Minibinder variants against a BolA domain-containing protein

The target is a BolA domain-containing protein from Opisthokonta, or possibly one domain of it.

Target sequence: MVNSEQIEQAIRASLEPVHVEINDLSGGCGQNFDVLIVSQLFKGKTTLARHRLVNSKLKDILKDIHAFTQKSLTPEEWEARSAAKNGTA

The site combines a helix (Thr47, Leu48, Ala49, His51, Arg52, Asn55) with a strand running from Ala67 to Lys71. Target Thr46, Leu62, Ile65 and His66 complete it.

Starting design, a 63-residue minibinder: NNFSFSSESERDEMAAYFMSKKYYEENKDKFSPPPTDDEIVDSIDSKTFEELYEEFEEFMAQQ

In silico complex, binder last:
Amino acid sequence: MVNSEQIEQAIRASLEPVHVEINDLSGGCGQNFDVLIVSQLFKGKTTLARHRLVNSKLKDILKDIHAFTQKSLTPEEWEARSAAKNGTA
Amino acid sequence: NNFSFSSESERDEMAAYFMSKKYYEENKDKFSPPPTDDEIVDSIDSKTFEELYEEFEEFMAQQ
């Protein structure tokens, strides 16, 4: 059973994130995850290429997860989106 | 212009279009409001993503 700590450790080991958010969508069962990964490694990469990079780096742990979705941003993109998302609880 | 992309980003845009079109046709109820290709790609789980990317690569090999 994969938990959020294992996913976070895998992300930190391979993707050099400056920020990570992990949502367990299965109510704690550890089967469905949605993650936000902020890393300079995504700079200059298309959305498609970012997905391929993440899937490649996390290949071993992703075998044990039913569903994994991602949003992968550069630090600049995340700072811009963070400034825009105030005002909602 | 076959196989003569001006950059890898053009190939990636074609992949995103191909994969998002296939995924969206079977998953329209997951999306509101109408999404961009990148928004669709972001919604695809890693296993389905790899299957669709393999289909894209097969499509490109036949062009």
């Amino acid at each position: 059973m994969v938990n959020s700590e294992q996913i976070e450790q895998a992300i930190r080991a391979s993707l050099e994130p400056v920020h990570v958010e992990i949502n367990d969508l299965s109510g704690g069962c550890g089967q469905n995850f949605d993650v936000l990964i902020v890393s300079q490694l995504f700079k200059g990469k298309t959305t498609l290429a970012r997905h391929r990079l993440v899937n490649s780096k996390l290949k071993d742990i992703l075998k044990d997860i039913h569903a994994f979705t991602q949003k992968s941003l550069t630090p600049e993109e995340w700072e811009a989106r963070s400034a825009a998302k105030n005002g909602t609880a | 212009n076959n196989f003569s992309f001006s950059s890898e980003s053009e190939r990636d845009e074609m992949a995103a279009y191909f994969m998002s079109k296939k995924y969206y046709e079977e998953n329209k109820d997951k999306f509101s409001p109408p999404p961009t290709d990148d928004e669709i790609v972001d919604s695809i789980d890693s296993k389905t993503f790899e299957e669709l990317y393999e289909e894209f690569e097969e499509f490109m090999a036949q062009q």

All structures and binding outcomes here are computed predictions, and none comes from an experiment. Each variant mutates the best binder so far, called the reference, and is compared with it.

1. D12L replaces Asp12 in binder helix 1, which hydrogen-bonds to target Thr46 and touches Leu48. Computed binding is essentially unaltered, and the reference stays. Leu12 keeps only the Leu48 contact, suggesting that the hydrogen bond is dispensable or that nonpolar contact makes up for it.

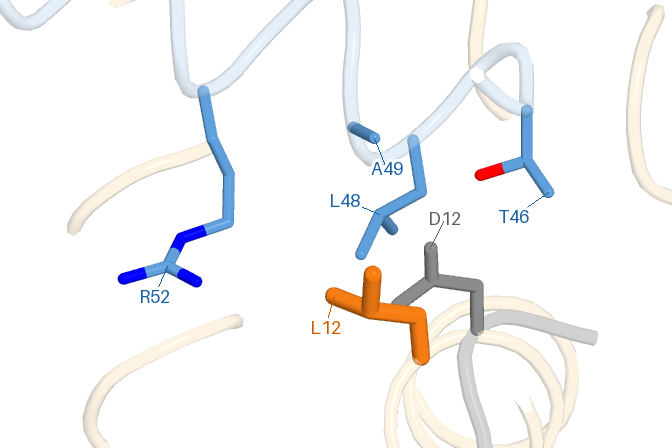
D12L, with the old side chain in gray, the new in orange, and target Thr46, Leu48, Ala49 and Arg52 in blue. These views use one predicted model apiece and draw its polar contacts as dashes; the text counts only contacts that most of the models share.

2. A15Y/K47F/E50H changes Ala15, which rests against target Leu48, and Lys47 and Glu50, which hydrogen-bond to the target's Ile65 backbone and Asn55 respectively. So mutated, the binder is predicted to bind far less strongly. It has no reliable placement on the target. Crowding by the bulky tyrosine is plausible, but the three effects cannot be separated.

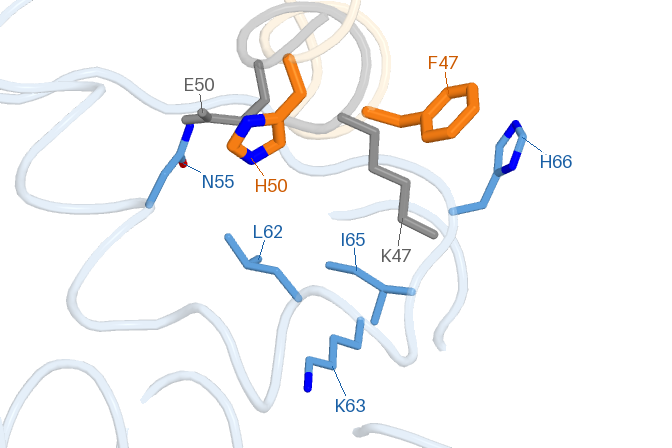
K47F and E50H with target Asn55, Leu62, Lys63, Ile65 and His66.

3. V41D replaces Val41 in binder helix 2, which lies against target Thr47 and His51. All told, this variant is modelled as binding far more weakly. Its position is uncertain, probably because burying a carboxylate in place of a nonpolar side chain strips away water without adequate compensation.

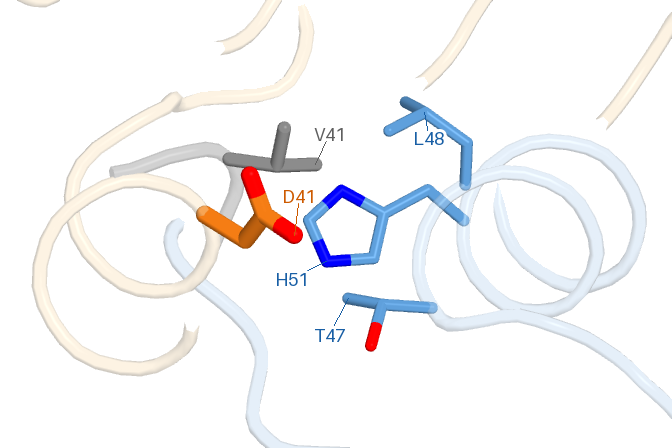
V41D with target Thr47, Leu48 and His51.

4. E50Y replaces the glutamate in binder helix 3 that hydrogen-bonds to target Asn55. The predicted grip neither tightens nor loosens appreciably, so the reference stays. Tyr50 makes no lasting contact, which suggests that the Asn55 bond contributes little.

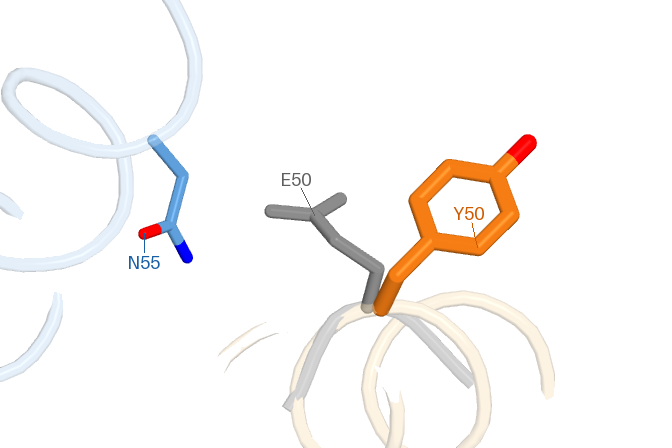
E50Y with target Asn55.

5. A15R changes the alanine in binder helix 1 that touches target Leu48. Carrying it, the binder is expected to attach far less firmly. No dependable complex emerges. A long, charged side chain probably fits poorly against this leucine, consistent with the variant containing Tyr15.

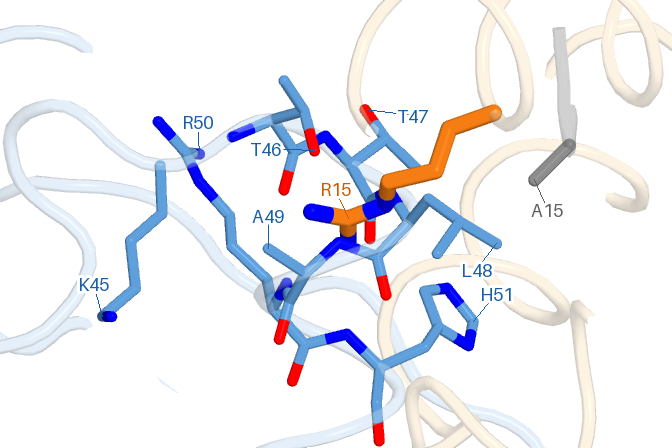
A15R, laid onto the reference pose, with target Lys45 through His51.

6. D29H/V41L changes Asp29, which has no lasting target contact, and Val41, which touches target Thr47 and His51. Computed binding is tighter, and this becomes the reference. Leu41 contacts target Thr47 and Leu48, and binder Glu50 gains a salt bridge to target Arg52. His29 still has no steady partner, so fuller nonpolar packing by leucine is the likelier cause, though neither mutation is tested alone.

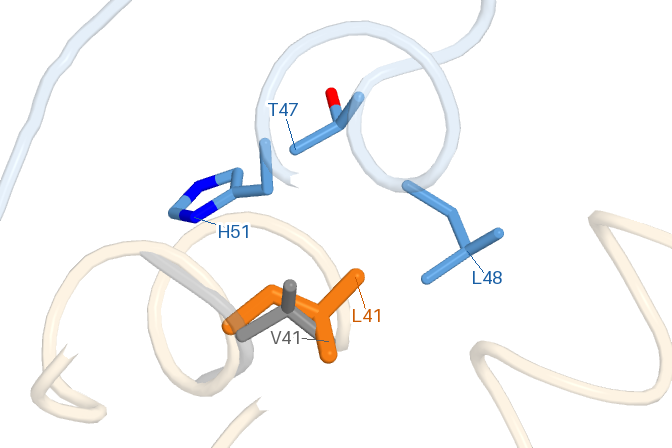
V41L with target Thr47, Leu48 and His51.

7. L41K/D45E changes Leu41, which sits against target Thr47 and Leu48, and the binder's loop residue Asp45, which touches target Ala67. With these mutations, the binder is predicted to bind far less strongly. It cannot be placed reliably. Together with V41D, this suggests that position 41 tolerates neither charge, although the longer Glu45 may share the blame.

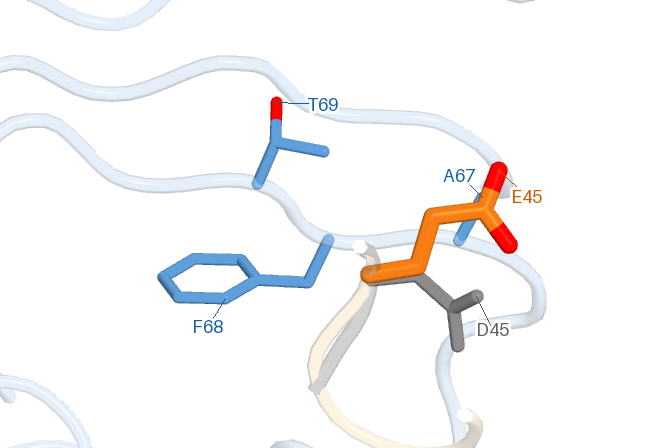
D45E with target Ala67, Phe68 and Thr69.

8. S46A replaces Ser46 at the start of binder helix 3, which touches target Phe68 and shares a backbone hydrogen bond with it. Overall, the variant is modelled as binding much the same, and is not kept. Ala46 preserves both interactions, apparently because neither needs the serine hydroxyl.

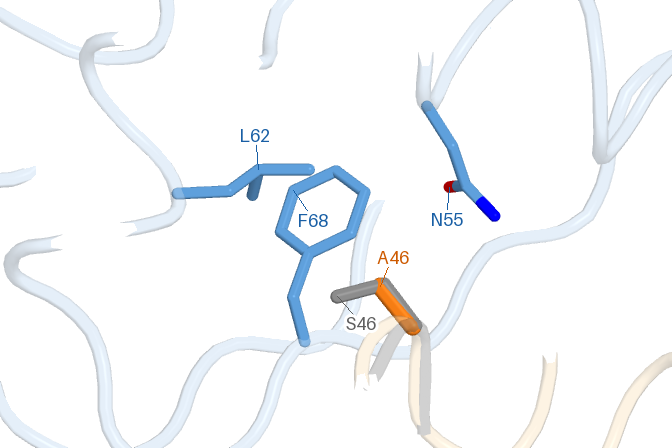
S46A with target Asn55, Leu62 and Phe68.

9. I44M changes a binder loop residue that only grazes target Phe68 and Thr69. The predicted grip tightens, and Met44 joins the reference. Methionine brushes the same residues just as lightly, so the contacts do not explain the gain.

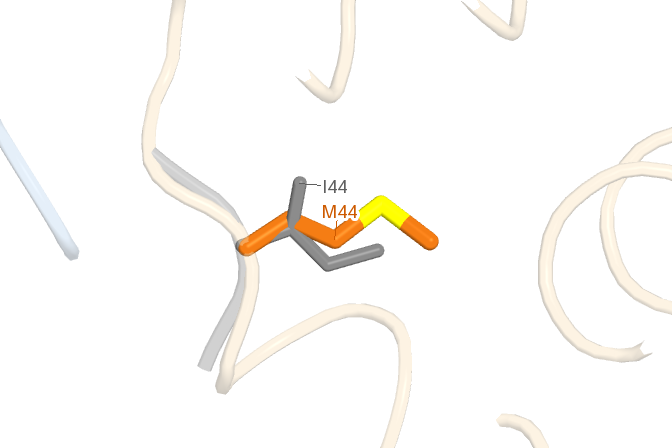
I44M, with no target residue near enough to draw.

10. S9K/S43A/S46A replaces three serines: Ser9 skims target Thr46, Ser43 skims target Thr69, and Ser46 pairs with target Phe68. Carrying these mutations, the binder is expected to attach more firmly, and all three enter the reference. Their contacts are unchanged and offer no explanation. S46A alone is neutral in variant 8, which points to the other two or to a combined effect, perhaps involving alanine's preference for helices.

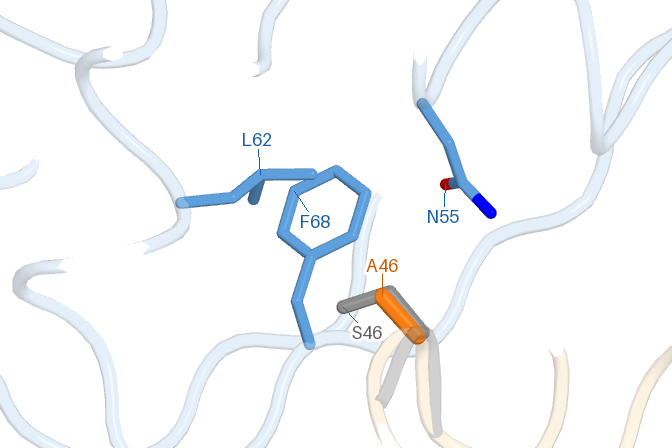
S46A with target Asn55, Leu62 and Phe68.

11. D38Q/F49S changes Asp38, now hydrogen-bonded to target Thr47, and Phe49, which lies across target Leu48, His51 and Arg52. Computed binding is far weaker. The variant has no trustworthy bound position. Serine can hardly fill the space of an aromatic ring, a likely cause, although Gln38 may also contribute.

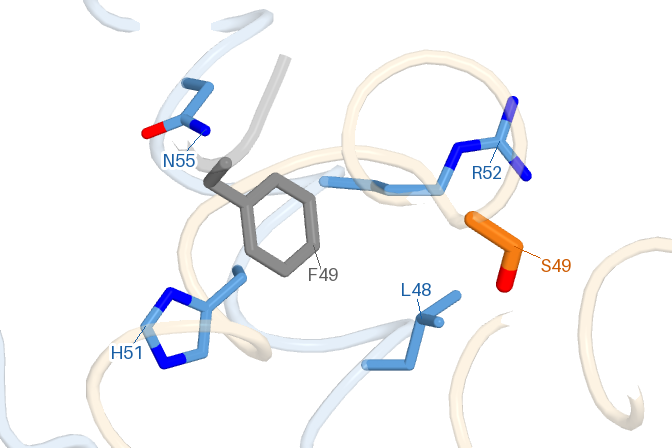
F49S, laid onto the reference pose, with target Leu48, His51, Arg52 and Asn55.

12. D38E/F49Y lengthens the acid bonded to target Thr47 and adds a hydroxyl to the ring against target Leu48, His51 and Arg52. So mutated, the binder is predicted to bind far less strongly. Glu38 keeps its contacts, while Tyr49 trades packing against Leu48 for a hydrogen bond to its backbone. Binder Leu41 loses target Leu48, binder Glu50 loses target Asn55, and binder Arg11 approaches the like-charged target Arg52. The hydroxyl may shift a close-fitting interface, but its effect is not isolated.

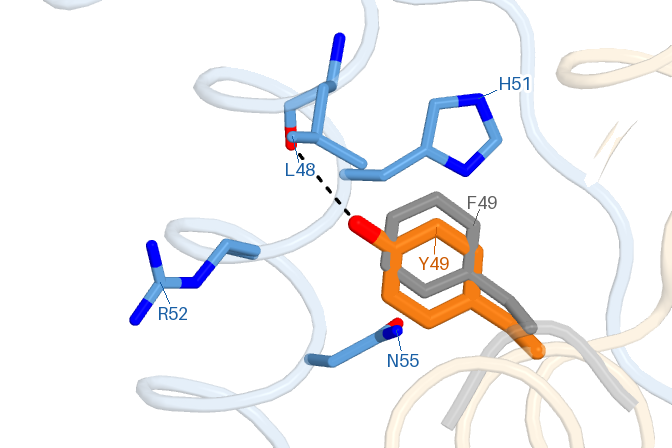
F49Y with target Leu48, His51, Arg52 and Asn55.

13. D42Q/E50H changes Asp42, which hydrogen-bonds to target His51 and forms a salt bridge with target Lys71, and Glu50, the partner of target Asn55. All told, the variant is modelled as binding far more weakly. Gln42 makes only a hydrogen bond to Lys71, His50 has no stable contact, and binder Asp12 loses target Thr46. Since E50Y gives up the Asn55 bond harmlessly, losing the carboxylate at 42 is the likelier cause.

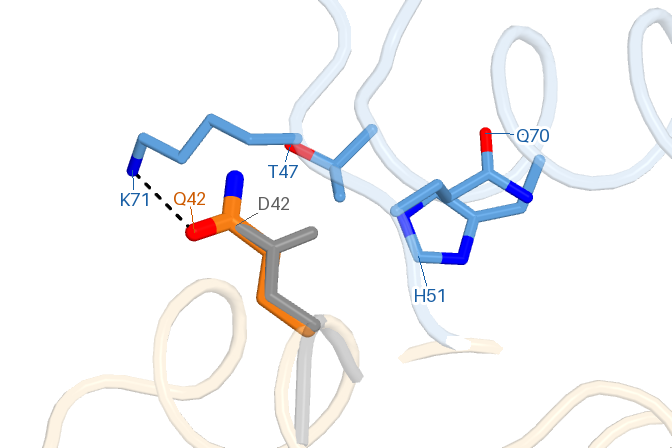
D42Q with target Thr47, His51, Gln70 and Lys71.

14. S4N changes a loop residue near the binder's N terminus that has no persistent target contact. The predicted grip stays about the same, and the reference is retained. Asn4 also finds no steady partner, as befits a position outside the interface.

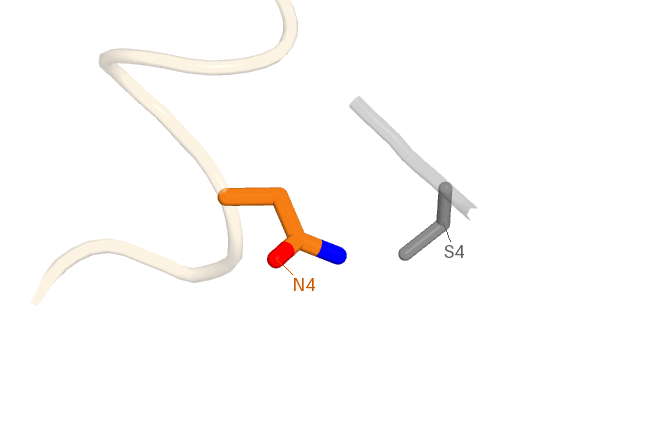
S4N, with the old binder laid onto the new pose and no target residue near enough to draw.

15. D45E/A46M/E50K changes the binder residues that meet target Ala67, Phe68 and Asn55 respectively. Carrying them, the binder is expected to attach far less firmly. No reliable arrangement is found. Met46 may crowd the backbone pairing, Lys50 may repel target Arg52, and Glu45 recurs from variant 7, but none can be singled out.

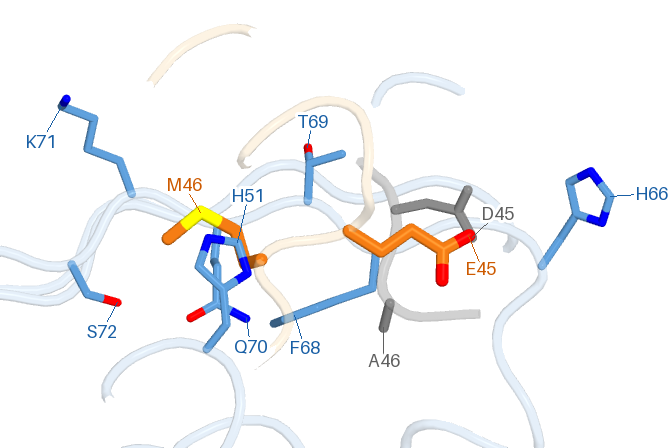
A46M and D45E, laid onto the reference pose, with target His51, His66 and Phe68 through Ser72.

16. D45T/E54D/E58A changes Asp45, which touches target Ala67, and two glutamates in binder helix 3 without lasting contacts. Computed binding is about unaltered, and the reference stays. Thr45 still meets Ala67, suggesting that this contact needs no charge, and the other two positions remain unengaged.

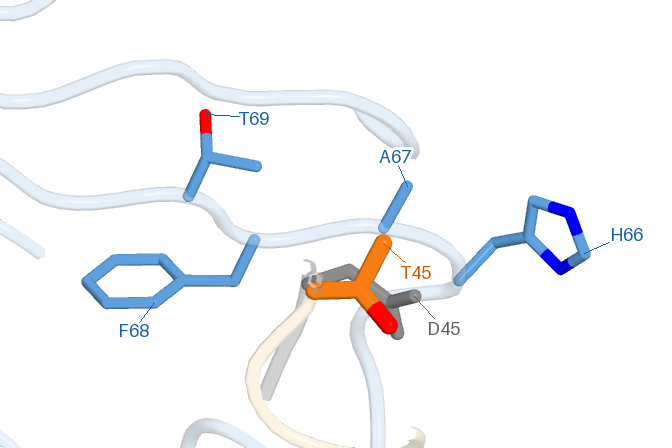
D45T with target His66, Ala67, Phe68 and Thr69.

The best design is variant 10, which carries S9K/D29H/V41L/S43A/I44M/S46A. It is predicted to bind far better than the start, with a confidently modelled interface.

Final sequence: NNFSFSSEKERDEMAAYFMSKKYYEENKHKFSPPPTDDEILDAMDAKTFEELYEEFEEFMAQQ

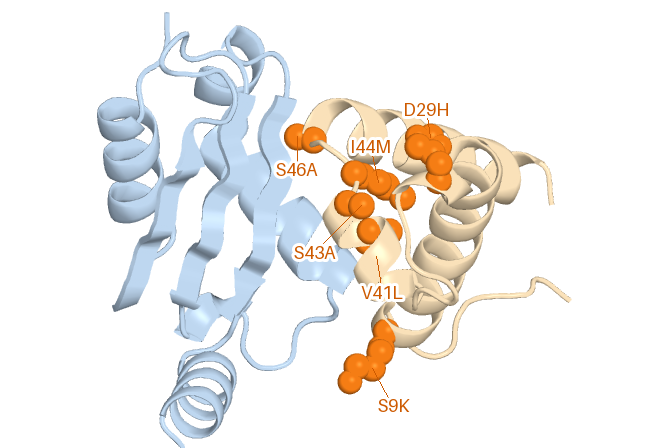
The final complex, with the target in pale blue, the binder in pale orange and side chains that differ from the start as orange spheres.

The predictions favor nonpolar cover for the target helix around Leu48, supplied by leucine at binder position 41 and phenylalanine at 49. Binder Tyr53, never varied, adds to that cover and hydrogen-bonds to target Arg52. Around this core they favor aspartate at 42, facing target His51 and Lys71, and probably at 38, facing target Thr47, although both are tested only alongside other mutations. Small residues suit binder position 15 (alanine) and position 46 (alanine or serine), whose backbone pairs with target Phe68. Met44 and the combination Lys9/Ala43/Ala46 are also favored, for reasons the contacts leave open.

Binder positions 12, 45 and 50 each accept at least one uncharged replacement. The predictions argue against charge at 41 and bulk at 15 and, less certainly, against replacing Phe49, neutralizing Asp42 or lengthening the side chains at 45 and 46.